The target was an anti-sigma factor antagonist from Actinoplanes, or possibly one domain of it. Its site was a largely helical surface, where nonpolar side chains lay beside arginines and histidines.

Target sequence: MEGTYLTGGDLEAVQVVTPAHQAAPVVELHGDIDREVAEPLWDGVSAGSERGCDVLVDLADVSLIDRAALTMLVRAHHLADRRGCRVCLVAPSAAVRRTLAATGLNAVFPVFGDRRQALRGLPSPSPAPRR

Starting binder, an 86-residue miniprotein: MITIREVDLEDDGRRFRAVLEIERTPEGADVYADVYDLADGSGRPIETSPRDEPILRMPSPNVSEALIELLKAHLELDVSEYYAAQ

The binder met this surface with its helix, its fifth strand and adjoining loops. All structures and binding changes here were computed predictions, not observations. Each trial altered the parent sequence, meaning the best design up to that point.

After the first replacements, D11->N and L67->D, predicted affinity was far lower. Binder L67, in the helix, had packed against target L105 and shared a backbone hydrogen bond with T103, while D11 had no steady contact. The variant could not be placed reliably. A carboxylate beside a leucine was a plausible but untested cause.

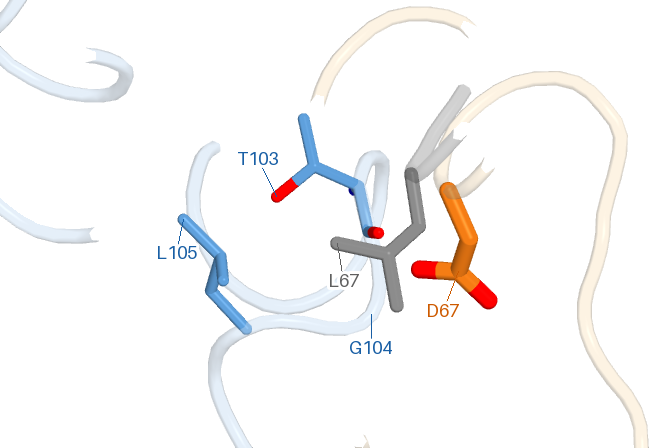
L67->D overlaid on the parent pose near target T103, G104 and L105, with the old side chain gray, the new one orange and target residues blue. These views use one predicted model apiece and draw its polar contacts as dashes; the text goes by what most predictions agree on, which may be fewer bonds.

For L67->I alone, the computation gave much weaker binding. Isoleucine kept a nonpolar group for target L105, but its branching near the backbone may have fitted poorly in this parent. No dependable pose was available to check.

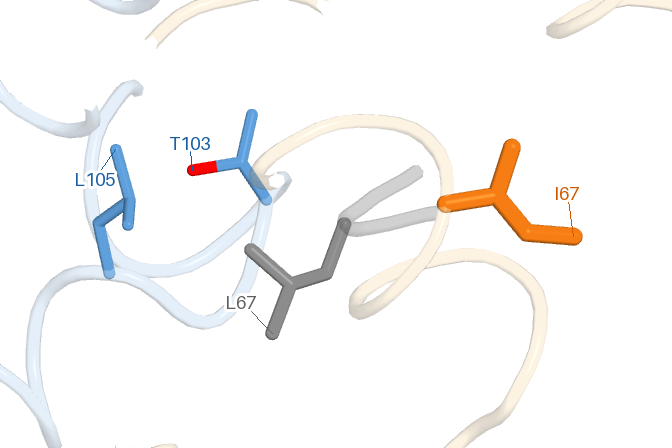
L67->I overlaid on the parent pose near target T103 and L105.

Benchmarked against the parent sequence, the L77->E variant ranked far lower for predicted binding. Helix residue L77 had rested against target R75. Glutamate might have paired with an arginine, but here the complex was too uncertain to interpret.

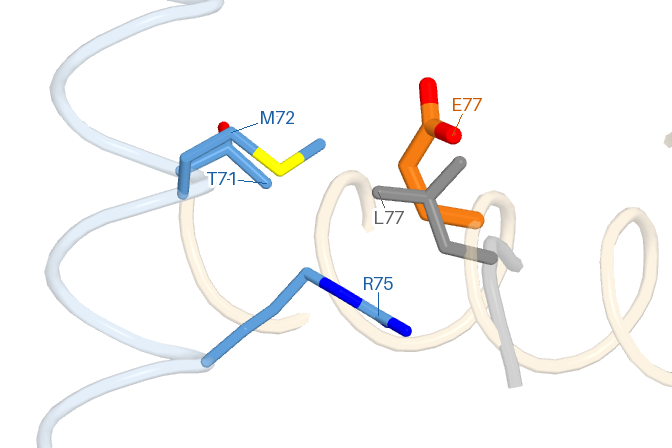
L77->E with target T71, M72 and R75.

P54->S left the binder much weaker in the model, with no trustworthy pose. This loop proline had only grazed target H78 and D81, so its rigid ring may have mattered more for shaping the approach to the fifth strand.

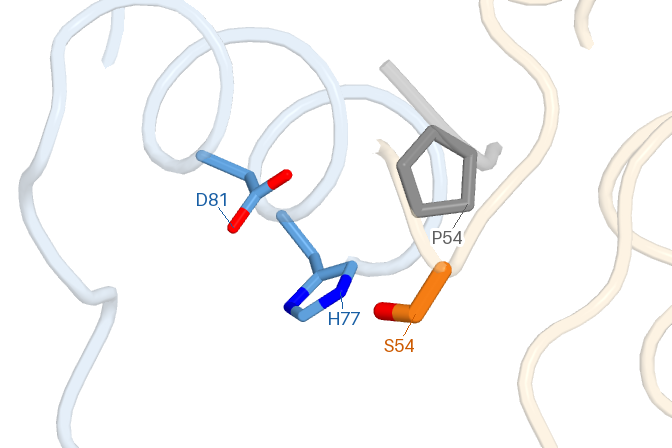
P54->S overlaid on the parent pose near target H77 and D81.

When A66->F, L70->M and L77->F were modeled together, the complex was greatly destabilized and its geometry uncertain. In the binder's helix, A66 had touched target T103, L77 had touched R75, and L70 had nestled among R67, L70, V74, T103 and L105. Longer or bulkier side chains may have crowded the site.

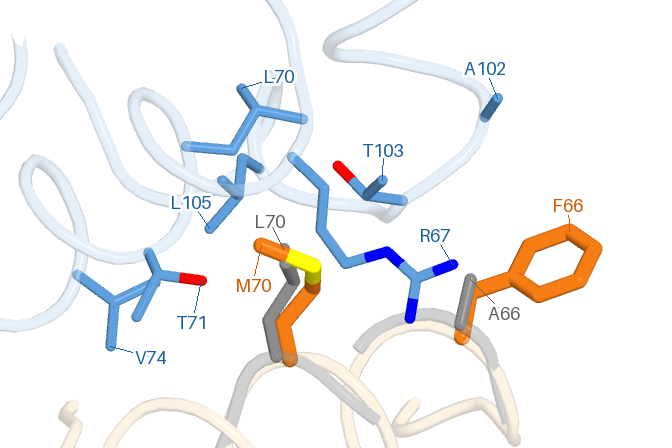
L70->M and A66->F overlaid on the parent pose near target L70, V74, T103 and L105.

After L70->Q, H74->D and D78->E, expected affinity fell sharply, and no convincing pose emerged. The binder had exchanged a well-packed leucine for an amide and given up a histidine that hydrogen-bonded to target R75 and H78. It had also lengthened an acid paired with R75. These effects could not be separated.

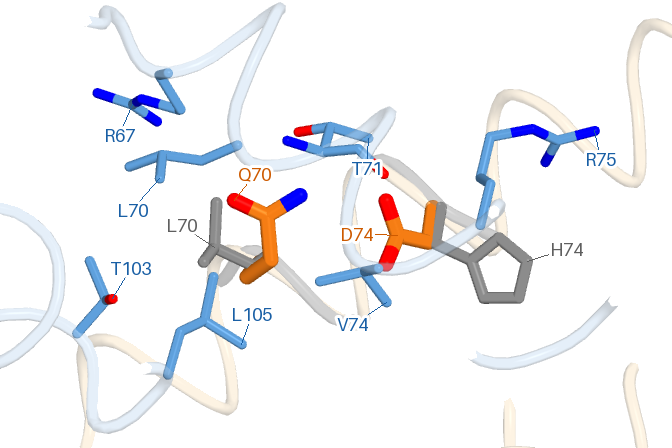
L70->Q and H74->D overlaid on the parent pose near target L70, V74, R75 and L105.

Computed binding for T25->S was essentially unaltered. Neither side chain, on the binder's second strand, made steady contact with the target, and the starting design remained the parent sequence.

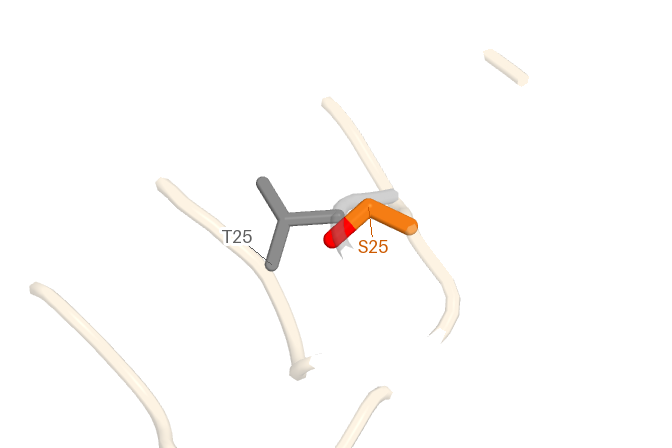
T25->S, with no target residue close enough to draw.

Against that parent, the variant combining E10->T, T25->S and P59->T ranked far higher for predicted binding. Binder P59, in a loop, had simply leaned on target A107. Threonine supplied the backbone NH that proline lacks, along with a hydroxyl, and hydrogen-bonded to the A107 backbone. Binder E69 also gained a hydrogen bond with target R67, while L56 lost its packing on H77. Positions 10 and 25 had no steady contacts, making T59 the likeliest contributor, although it was not tested alone. All three replacements were carried forward.

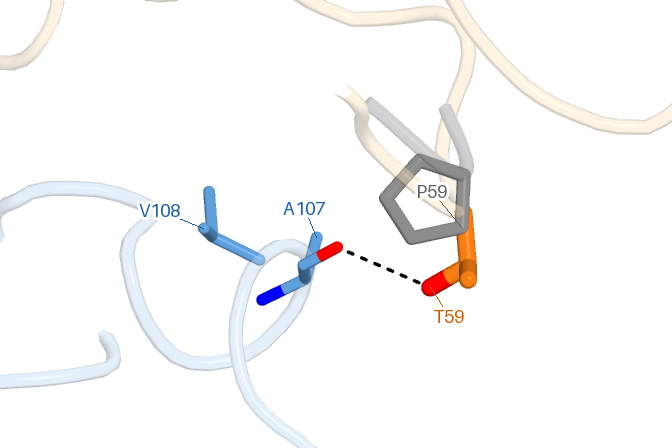
P59->T with target A107 and V108.

M58->Y and H74->M made for a much weaker predicted binder. On the fifth strand, tyrosine turned glancing contacts into packing on target G104, A107 and V108, with a hydrogen bond to the G104 backbone. Binder P50 and L77 gained packing too. Methionine still lay against target V74 and R75 but lost the histidine's hydrogen bonds to R75 and H78, which perhaps outweighed those gains.

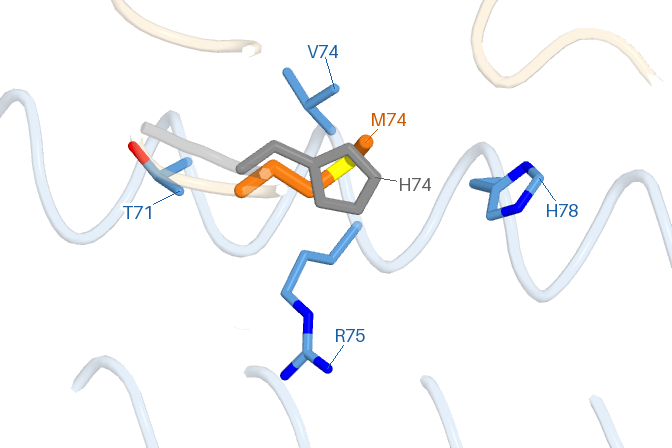
H74->M with target T71, V74, R75 and H78.

When E47->I was modeled, the complex was stabilized, and the replacement was kept. This position on the binder's fourth strand had no steady target contact before or after, so contacts did not explain the gain. Isoleucine's preference for strands may have helped the fold.

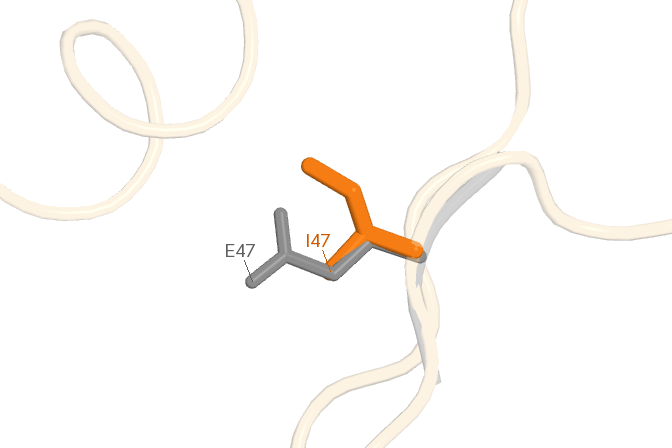
E47->I, with no target residue close enough to draw.

After R57->L, L77->W and D78->N, predicted affinity was far lower and the pose unresolved. Binder R57 had formed a salt bridge with target D81 and a hydrogen bond with H77, and binder D78 a salt bridge with R75. Both charges were removed, while a bulky indole replaced the leucine beside R75. Any of these could have been costly.

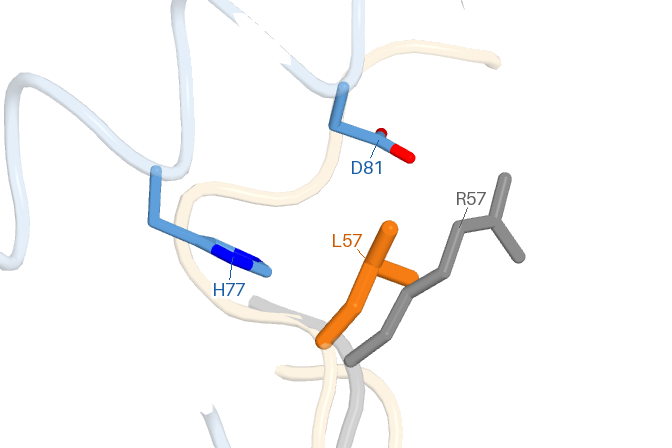
R57->L with target H77 and D81.

For L67->I, L77->E and Y82->W together, the computation gave tighter binding. Binder I67 packed on target L105, which leucine had only brushed in this parent. E77 formed a salt bridge with target R35 and lay against M72 and R75, suiting a site that was both charged and nonpolar. Position 82 had no steady contact. Binder M58 gained packing on target V108, and L70 lost it on T103. The first two replacements had each fared badly alone in the starting design, so their value apparently depended on the surrounding sequence. This variant became the parent.

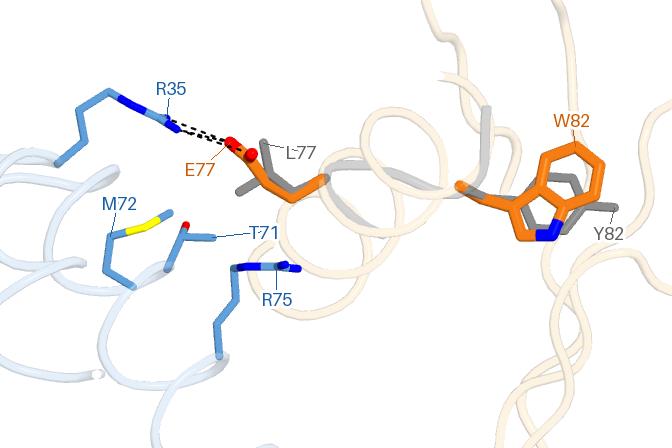
L77->E and Y82->W with target R35, T71, M72 and R75.

Compared with it, the variant carrying S64->K and E77->L ranked far lower for predicted binding and had no reliable pose. The binder's loop serine had hydrogen-bonded to the backbone of target T103, a short reach ill suited to lysine, and leucine could not keep the salt bridge to R35. Either loss may have mattered.

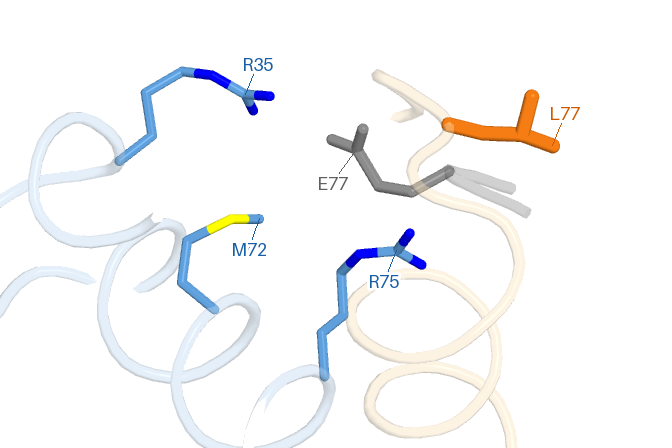
E77->L overlaid on the parent pose near target R35, M72 and R75.

I2->T and D30->L left the binder stronger in the model, and both were retained. Neither position, on the first and third strands, contacted the target steadily, and binder R57 lost its packing on target D81 while keeping the salt bridge. The contacts offered no explanation for the improvement.

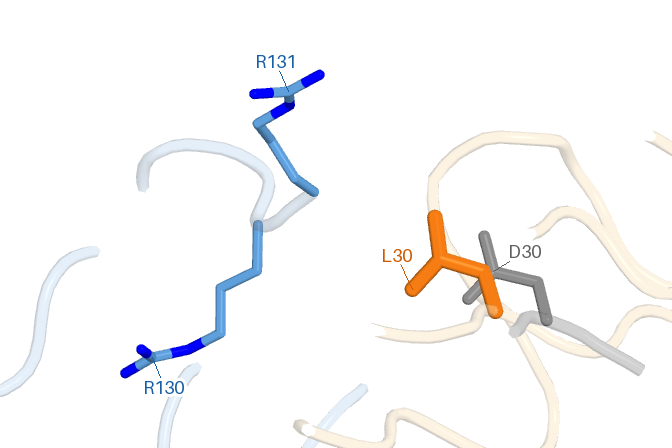
D30->L with target R130 and R131.

When I55->L, R57->E and M58->S were modeled, the complex was severely destabilized and could not be positioned with confidence. These fifth-strand residues had engaged target H78, D81 and the A107–V108 patch, respectively. Glutamate would have set like charges together, and serine offered little to pack with, but neither effect was isolated.

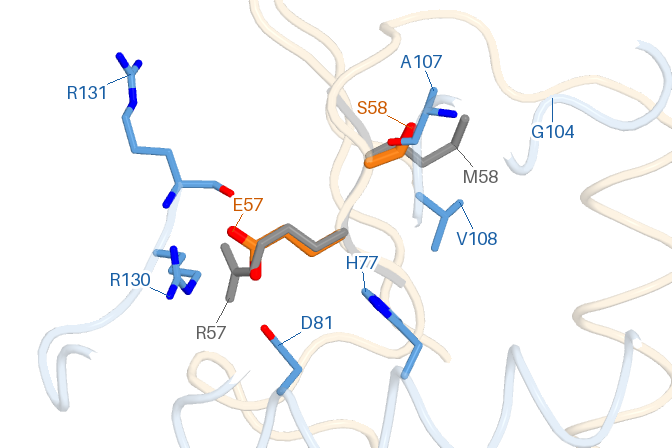
R57->E and M58->S overlaid on the parent pose near target H77, D81, A107 and V108.

After L30->V and S60->A, predicted affinity was about the same, and the parent was kept. Binder position 30 still lacked steady contact, and loop position 60 skimmed target A107 with or without its hydroxyl. R57 regained packing on target D81 to no evident benefit.

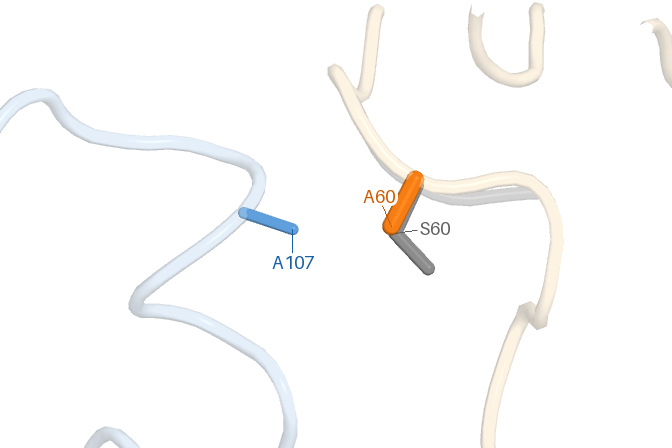
S60->A with target A107.

Computed binding for I55->F, R57->Q and I67->L was much weaker. Binder F55 kept the packing on target H78 and added a hydrogen bond, but Q57 lost the links to D81 and H77, and L67 only grazed T103 and L105. Binder L70 traded target V74 for T103, while E53 and M58 lost packing on R82 and V108. The missing salt bridge was a reasonable suspect among several.

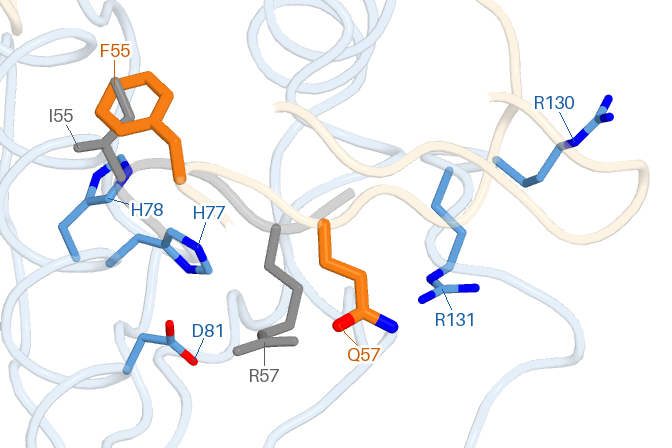
R57->Q and I55->F with target H77, H78 and D81.

The best design overall carried I2->T, E10->T, T25->S, D30->L, E47->I, P59->T, L67->I, L77->E and Y82->W. It was predicted to bind far better than the starting design, with a confidently modeled interface.

Final sequence: MTTIREVDLTDDGRRFRAVLEIERSPEGALVYADVYDLADGSGRPIITSPRDEPILRMTSPNVSEAIIELLKAHLEEDVSEWYAAQ

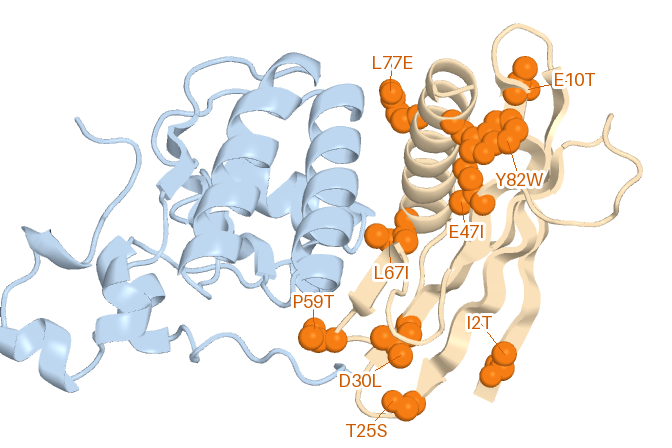
The final complex, with the target pale blue, the binder pale orange and side chains differing from the start shown as orange spheres.

The predictions favored a nonpolar center bordered by matched polar groups. On the binder's helix, this meant a small A66 against target T103, and aliphatic I67 and L70 against the patch formed by target L70, V74 and L105. Binder H74 hydrogen-bonded to target R75 and H78, the acids D78 and E81 paired with R75, and E77 reached R35. On the fifth strand, the favored designs kept a positive R57 opposite target D81, with nonpolar I55 on H78 and L56 and M58 around V108. In the loops, they kept P54 and used small polar residues, T59 and S64, to bond to the target backbone at A107 and T103.

The predictions disfavored serine at 54 and variants that lost R57, H74 or L70, or added aromatic bulk at 66 or 77, although most such evidence came from combined replacements. I67 and E77 were favored only together and in a later parent, so a replacement was best judged within the sequence that carried it.